# Side-chain swaps in a minibinder against ribosomal protein L5

The target is 50S ribosomal protein L5 from Striga asiatica.

Target sequence: MARRIIRGLQPEYDPLLEPTLFTIEFLHGGLMLHIPVKDYRGGYLDYFDGVDGEMFGLIELKDFIEQLGYNSDHVNAWHVHGISLQDGSHIIDSDQLAYKVMNLIPENRIVRIVLEHVHHGDNYSNLEPEL

Starting binder: GISYDEVIAILKRVAMTEAERARLAELDARIGSLSEEDFAEFRRLMRKRRVQRTLERLAAILRAQ

Predicted starting complex, target first:
Amino acid sequence: MARRIIRGLQPEYDPLLEPTLFTIEFLHGGLMLHIPVKDYRGGYLDYFDGVDGEMFGLIELKDFIEQLGYNSDHVNAWHVHGISLQDGSHIIDSDQLAYKVMNLIPENRIVRIVLEHVHHGDNYSNLEPEL
Amino acid sequence: GISYDEVIAILKRVAMTEAERARLAELDARIGSLSEEDFAEFRRLMRKRRVQRTLERLAAILRAQ
């Protein structure tokens, strides 16, 4: 499994030979709103291909977040399985929830995860004054 | 090759029962807070469902031929 470098080239996964493989679409670097409804403003899309849902856990998720350039301790990951964050999403804060992602793989094999940055100072351009 | 009839025979042996589907749904509703034993059961039932779904896809392909 690897971070996608060429953004227009999505892998196709064989439904018989590769039934547990999927792509994660990360929306990250933006602002997550909780009020009046859950929504995500701005940010960037990045993709990780060839992810095996049978082997997917918190360690793997945190590794992907670190590859995107974040401290994984300062990020909450939300799996978006509905039409929108508000329609259907859940925070991935355990191996059990990370494993559940396999139960919700859509037919197009793209799993959407949004990154909520809970220590926004770490997301600035980089030098924050100490308080 | 495997034939459609052979796949159907296998599917009848390995398909999830109604009780197993209900148990999987109950475990799924508690995901995040399952005991280690219950999470192991969840993983086993998820694997059974994947095998069944894979065989169902294969049967559909063979029937279309």
């Amino acid at each position: 499994m690897a971070r996608r470098i060429i953004r227009g080239l999505q892998p196709e996964y064989d439904p018989l030979l590769e039934p547990t493989l999927f792509t994660i679409e990360f929306l990250h670097g933006g602002l997550m709103l909780h009020i009046p409804v859950k929504d995500y403003r701005g940010g960037y899309l990045d993709y990780f291909d060839g992810v095996d849902g049978e082997m997917f856990g918190l360690i793997e998720l945190k590794d992907f977040i670190e590859q995107l350039g974040y401290n994984s301790d300062h990020v909450n990951a939300w799996h978006v399985h509905g039409i929108s964050l508000q329609d259907g999403s859940h925070i991935i804060d355990s191996d059990q929830l990370a494993y559940k992602v396999m139960n919700l793989i859509p037919e197009n094999r793209i799993v959407r995860i949004v990154l909520e940055h809970v220590h926004h100072g770490d997301n600035y351009s980089n030098l924050e004054p100490e308080l | 090759g495997i034939s459609y009839d052979e796949v159907i025979a296998i599917l009848k042996r390995v398909a999830m029962t109604e009780a197993e589907r209900a148990r999987l749904a109950e475990l799924d509703a508690r995901i995040g807070s399952l005991s280690e034993e219950d999470f192991a059961e969840f993983r086993r039932l998820m694997r059974k469902r994947r095998v069944q779904r894979t065989l169902e896809r294969l049967a559909a392909i063979l029937r279309a031929q």

All structures and binding effects described here come from prediction, and none has been measured.

## Step 1: Phe39Trp/Arg50Ile

The Phe39Trp/Arg50Ile substitution sharply reduces predicted affinity for the target. Both sites lie in the binder's third helix, where Phe39 rests against the target's Gln96 and Tyr99. Arg50 touches the target's Thr20 and Met102 and forms a salt bridge with its Glu54. The variant cannot be placed reliably, so the added bulk and the lost charge both remain suspects. The starting design stays as the incumbent, the best design so far.

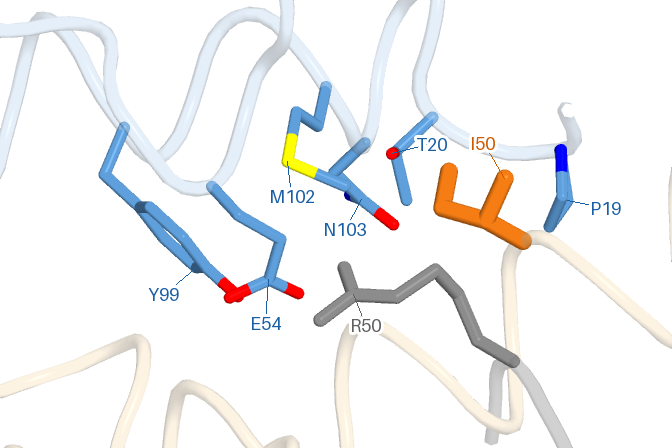
Arg50Ile near the target's Thr20, Glu54 and Met102, with the old side chain gray, the new one orange and target residues blue. In every panel, a dashed line is a polar contact in that particular model; some don't hold up in repeat predictions, and the text doesn't count them.

## Step 2: Gly32Ala/Arg49Met

Taken as a pair, Gly32Ala/Arg49Met appears in the model to disfavor binding strongly. The binder's loop residue Gly32 makes a backbone hydrogen bond to the target's Gln96, and Arg49, in the third helix, hydrogen-bonds to the target's Asn103. No dependable pose emerges. Alanine may restrict a turn that needs glycine's freedom, and methionine cannot replace arginine as a hydrogen-bond donor. Neither swap is kept.

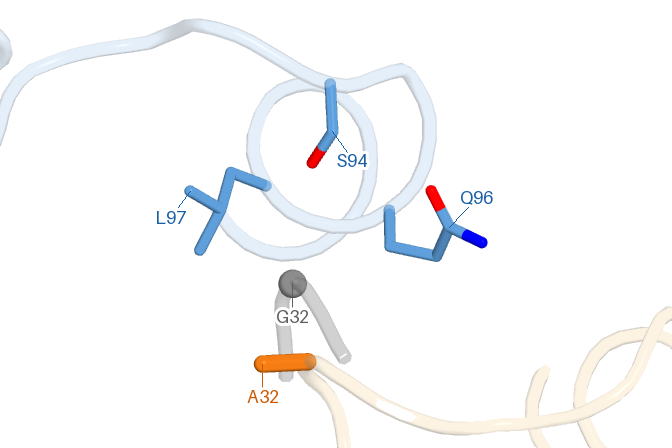
Gly32Ala beside the target's Ser94, Gln96 and Leu97.

## Step 3: Arg57Tyr

Compared with the incumbent, Arg57Tyr is predicted to bind better. Late in the binder's third helix, the old and new side chains both lie against the target's Pro15 and Leu16. An aromatic ring plausibly covers this nonpolar loop patch better than a flexible, charged chain does. Although the binder's Ile61 loses touch with Leu16, this variant becomes the incumbent.

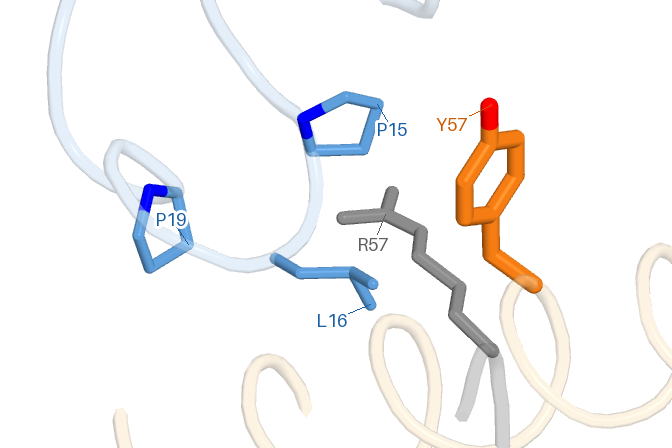
Arg57Tyr with the target's Pro15, Leu16 and Pro19.

## Step 4: Tyr57His/Leu58Phe

Tyr57His/Leu58Phe probably leaves the binder holding the target less tightly, the model suggests. His57 leaves the target's Pro15 and Leu16 to hydrogen-bond with its Glu107. Next door, Phe58 reaches both Pro15 and Leu16, where Leu58 meets only Leu16. The binder's Thr54 also comes off Leu16. New contacts from the binder's Arg43, Arg49 and Arg50 apparently do not compensate, and the incumbent stands.

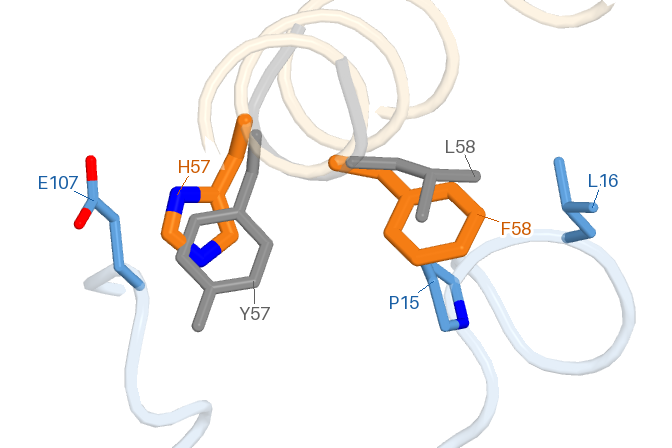
Tyr57His/Leu58Phe near the target's Pro15, Leu16 and Glu107, with the old binder laid onto the new pose.

## Step 5: Gly32Glu/Ser33Trp

The Gly32Glu/Ser33Trp substitution greatly lowers computed affinity. In the incumbent, both loop residues hydrogen-bond through their backbones to the target's Gln96, whereas the variant has no trustworthy pose. Backbone bonds depend on the shape of a loop, which larger side chains could distort. As in step 2, Gly32 changes alongside another residue, so its own role is uncertain. The pair is dropped.

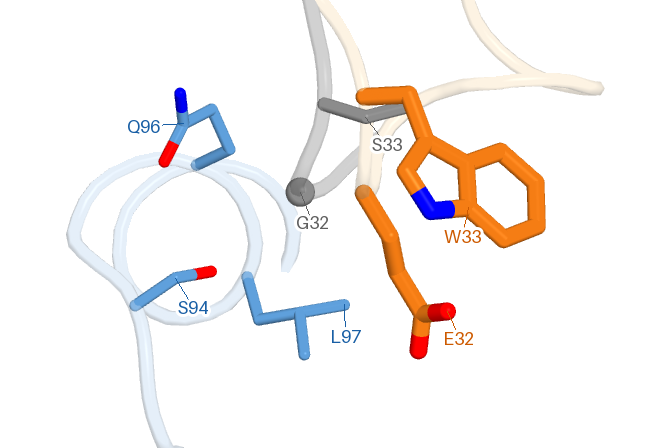
Gly32Glu/Ser33Trp beside the target's Ser94, Gln96 and Leu97.

## Step 6: Phe42Ile

Taken on its own, Phe42Ile appears to disfavor predicted binding heavily. Phe42, in the binder's third helix, leans on the target's Tyr99, but isoleucine keeps no lasting contact. The binder's Asp28 gains a hydrogen bond to the target's Asn103 while losing its salt bridge to Lys100. Binder residues Leu34 and Arg47 lose their packing against the target's Gln96 and Glu54, respectively. A shorter, branched group seems unable to replace the ring, and Phe42 stays.

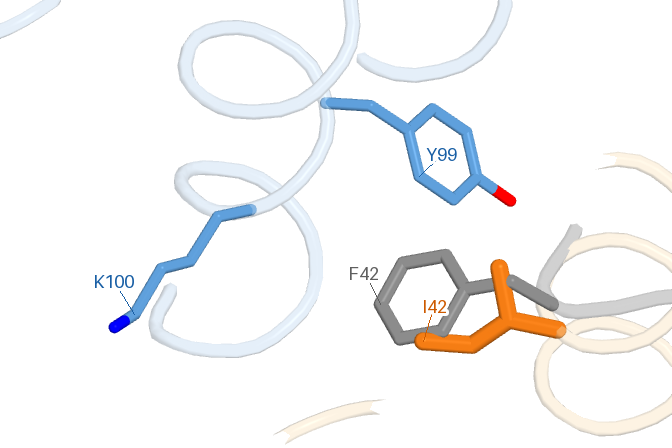
Phe42Ile with the target's Tyr99 and Lys100.

## Step 7: Ser33Asp/Arg50Tyr

Set against the incumbent, Ser33Asp/Arg50Tyr is predicted to bind far worse. The binder's Ser33 makes a backbone hydrogen bond to the target's Gln96, which Asp33 only grazes. Arg50 here meets the target's Pro19, Thr20 and Glu54, while Tyr50 retains just Pro19. The binder's Thr54 also leaves the target's Leu16. Contacts thin at both sites, so either swap could be responsible, and neither is carried forward.

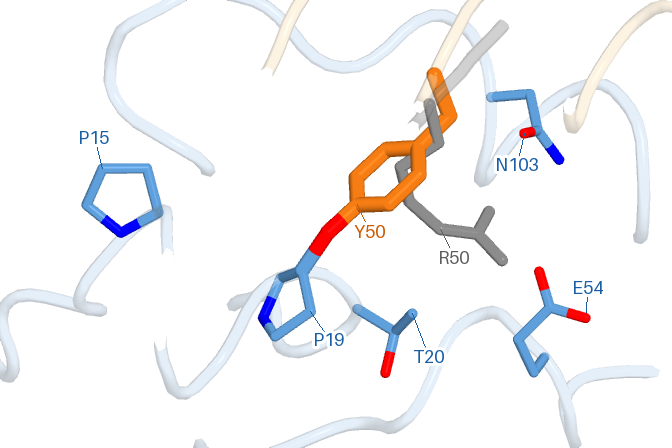
Arg50Tyr among the target's Pro19, Thr20 and Glu54.

## Step 8: Phe42Tyr/Met46Val

The model suggests that Phe42Tyr/Met46Val probably leaves the binder gripping the target more tightly. Tyr42 keeps a ring against the target's Tyr99 and adds packing and a hydrogen bond to its Asn103, as a hydroxyl group allows. One helical turn along, Val46 preserves methionine's contacts with Tyr99 and Asn103 but trades the target's Leu104 for Met102.

The binder's Asp28 and Arg49 also gain hydrogen bonds to Asn103, so a richer polar network may explain the improvement. Credit cannot be divided between the swaps, and both enter the incumbent.

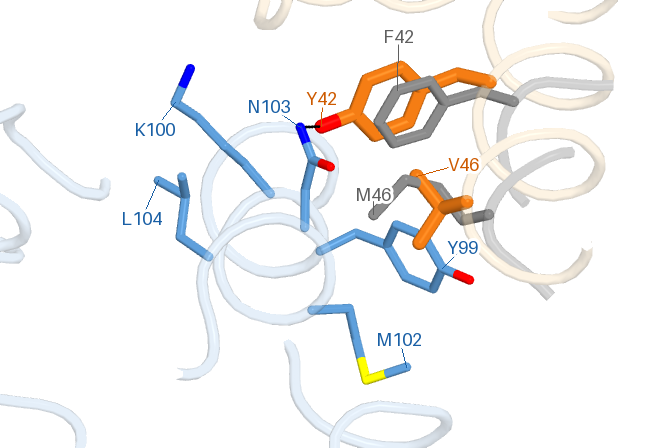
Phe42Tyr/Met46Val facing the target's Tyr99, Met102, Asn103 and Leu104.

## Step 9: Leu34His/Tyr42Gln

The Leu34His/Tyr42Gln substitution cuts predicted affinity severely. The binder's loop residue Leu34 holds the target's Gln96 through packing and a backbone hydrogen bond, while Tyr42 bridges the target's Tyr99 and Asn103. The variant's placement is too uncertain to show contacts. Glutamine can hydrogen-bond but has no ring, which fits the reading of step 6, though a polar histidine at 34 may also hurt. The incumbent is retained.

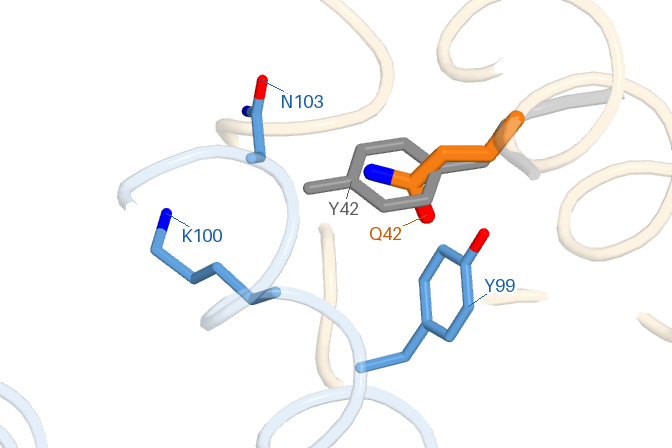
Tyr42Gln near the target's Tyr99, Lys100 and Asn103, with the variant laid onto the earlier design's pose.

## Step 10: Asp28Val/Ser33Asn

Taken together, Asp28Val/Ser33Asn appears to weaken modelled binding greatly. Asp28, in the binder's second helix, forms a salt bridge with the target's Lys100 and a hydrogen bond with its Asn103. Valine merely rests against Asn103, while Asn33 preserves the loop's backbone bond to the target's Gln96.

The binder also shifts, its Val46 moving from the target's Tyr99 and Asn103 to Glu54. The missing carboxylate is a plausible cause, but it is not tested alone. Both swaps are discarded.

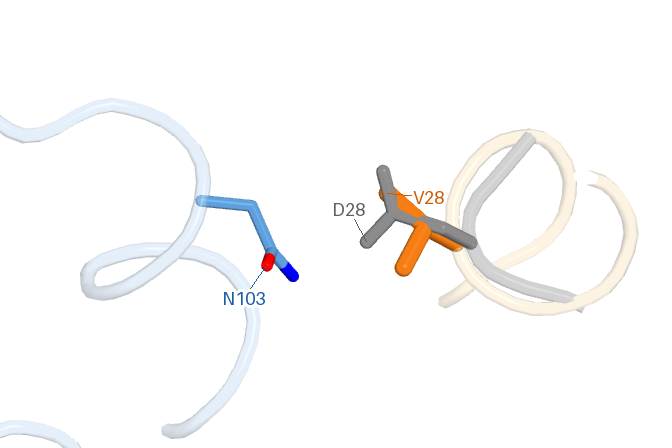
Asp28Val beside the target's Asn103, with the old binder laid onto the new pose.

## Step 11: Met16Pro

Relative to the incumbent, Met16Pro is predicted to bind about equally well. Neither methionine nor proline at this binder loop position makes sustained contact with the target. Proline restricts the backbone, but this loop seems to tolerate it. With no clear gain, Met16 remains.

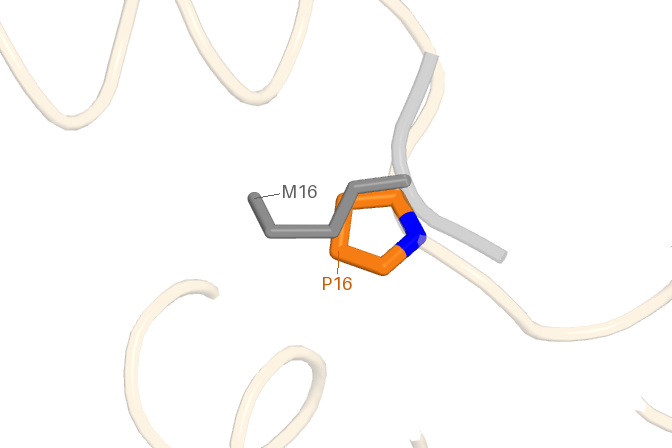
Met16Pro, with no target residue close enough to be drawn.

## Step 12: Tyr57Arg/Leu58Gly

In the prediction, Tyr57Arg/Leu58Gly probably leaves the binder attached less tightly. Arg57 keeps tyrosine's contact with the target's Pro15 and gains a salt bridge to its Glu107, but gives up Leu16. Gly58, lacking leucine's side chain, scarcely reaches Leu16 either and may loosen the helix. As in step 4, a polar link to Glu107 does not seem to repay disturbed nonpolar packing. The incumbent is unchanged.

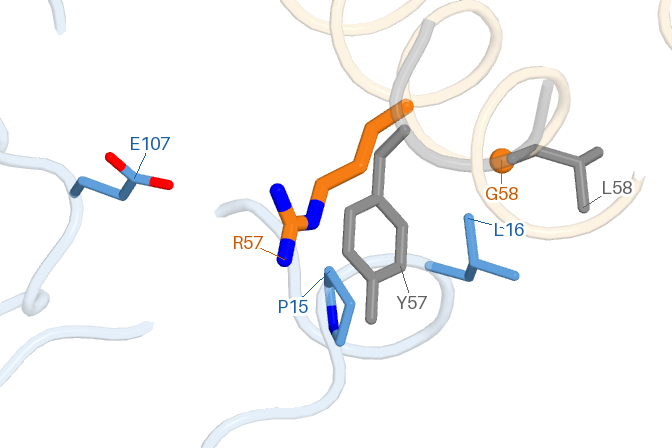
Tyr57Arg/Leu58Gly with the target's Pro15, Leu16 and Glu107.

## Step 13: Ile31Arg/Arg49Gln

The Ile31Arg/Arg49Gln substitution markedly reduces expected affinity, by a large margin. The binder's loop residue Ile31 nestles against the target's Gln96, Leu97 and Lys100, and Arg49 hydrogen-bonds to the target's Asn103, including its backbone. The variant yields no credible pose. Arginine at 31 would bring positive charge close to Lys100, and the shorter glutamine might fall short of Asn103. Neither swap is adopted.

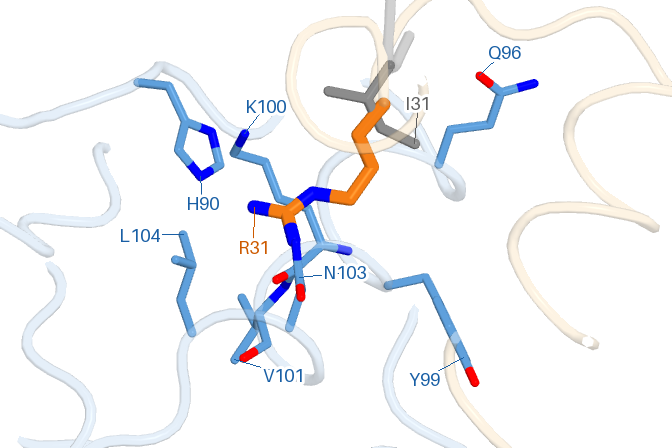
Ile31Arg near the target's Gln96, Tyr99 and Lys100, with the variant laid onto the earlier design's pose.

## Step 14: Ala15Gly

By itself, Ala15Gly appears to be neutral for computed binding. This binder loop residue has no persistent target contact before or after the swap, so removing its methyl group presumably takes nothing from the interface. The incumbent keeps Ala15.

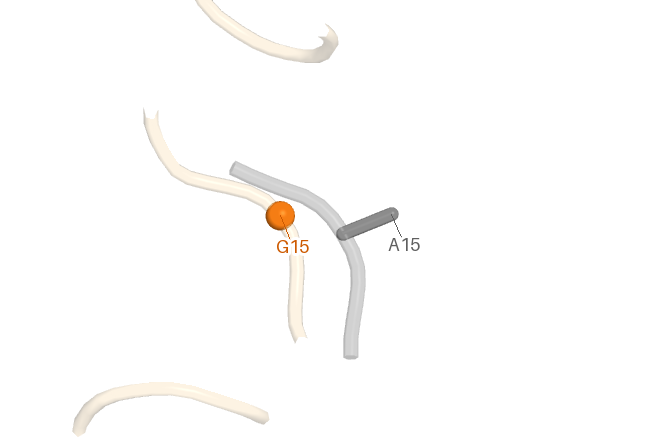
Ala15Gly, with no target residue near enough to be shown.

## Step 15: Leu24Arg/Arg43Gln

Next to the incumbent, Leu24Arg/Arg43Gln is predicted to bind worse. Leu24, in the binder's second helix, only brushes the target's Asn103, whereas Arg24 hydrogen-bonds to it. In the third helix, Gln43 lies against the target's Tyr99 just as Arg43 does. These contacts do not explain the decline, and the pair is set aside.

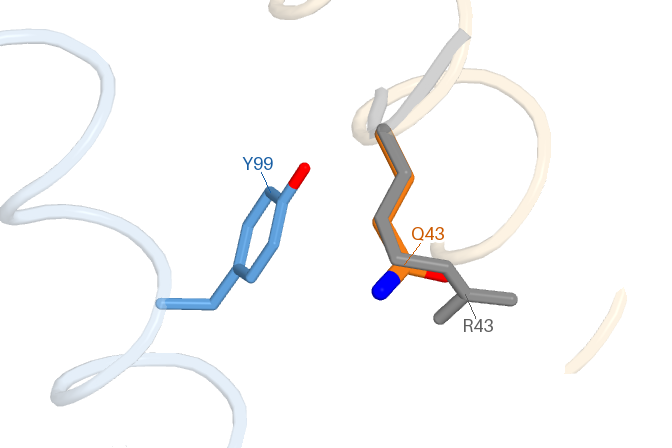
Arg43Gln against the target's Tyr99.

## Step 16: Glu36Asp/Arg50Ile

Glu36Asp/Arg50Ile probably leaves the binder bound more tightly, according to the model. Position 36, in the binder's third helix, makes no stable target contact with either acid. In the incumbent, Arg50 touches the target's Pro19 and Thr20 but no longer shows its salt bridge to Glu54. Ile50 keeps both contacts and adds the target's Met102, suggesting that a compact hydrophobic group suits this spot, although the swap is not isolated.

Arg50Ile is also part of the large predicted loss in step 1, which may therefore reflect Phe39Trp or the different surrounding sequence. Both of the present swaps are kept.

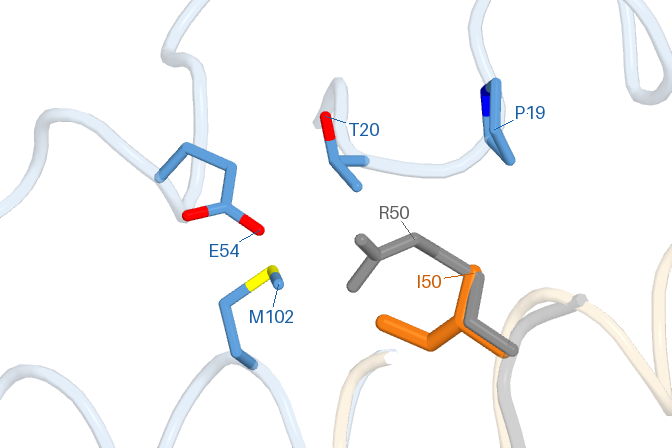
Arg50Ile among the target's Pro19, Thr20, Glu54 and Met102.

## The resulting design

The best design overall carries Glu36Asp/Phe42Tyr/Met46Val/Arg50Ile/Arg57Tyr. It is predicted to bind far better than the starting design, and its interface is modelled with confidence.

Final binder: GISYDEVIAILKRVAMTEAERARLAELDARIGSLSDEDFAEYRRLVRKRIVQRTLEYLAAILRAQ

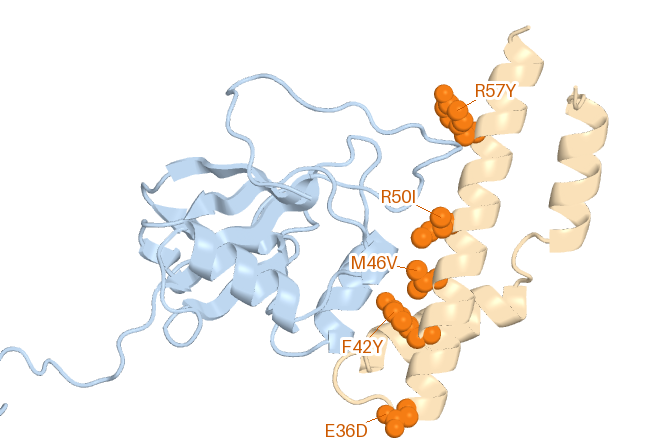
The whole final complex, with the target pale blue, the binder pale orange and side chains that differ from the start as orange spheres.

## What this target wants from a binder

Along the target's helix from Gln96 to Asn103, the predictions favor aromatic packing bordered by polar contacts. Binder positions Phe39, Tyr42, Arg43 and Val46 cover the target's Tyr99. The evidence for a ring is clearest at 42, where tyrosine also hydrogen-bonds to Asn103. The binder's Asp28 and Arg49 share that partner, while Asp28 pairs with the target's Lys100 and Arg47 with its Glu54. The binder loop from Ile31 to Leu34 holds the target's Gln96 through nonpolar side chains and backbone hydrogen bonds.

On the target's loops, the predictions favor hydrophobic cover. The binder's Ile50 spans the target's Pro19 and Thr20 and the nearby helical Met102. Its Tyr57 covers the target's Pro15 and Leu16, with Thr54 and Leu58 also against Leu16.

The predictions argue against removing the ring at binder position 42, giving up packing at 57 to reach the target's Glu107, or altering Asp28, Arg49 or the loop at 31 to 34. All but the first of these warnings rest on paired swaps and are less certain for any one residue. The swaps tried at binder positions 15 and 16, away from the interface, offer no predicted gain.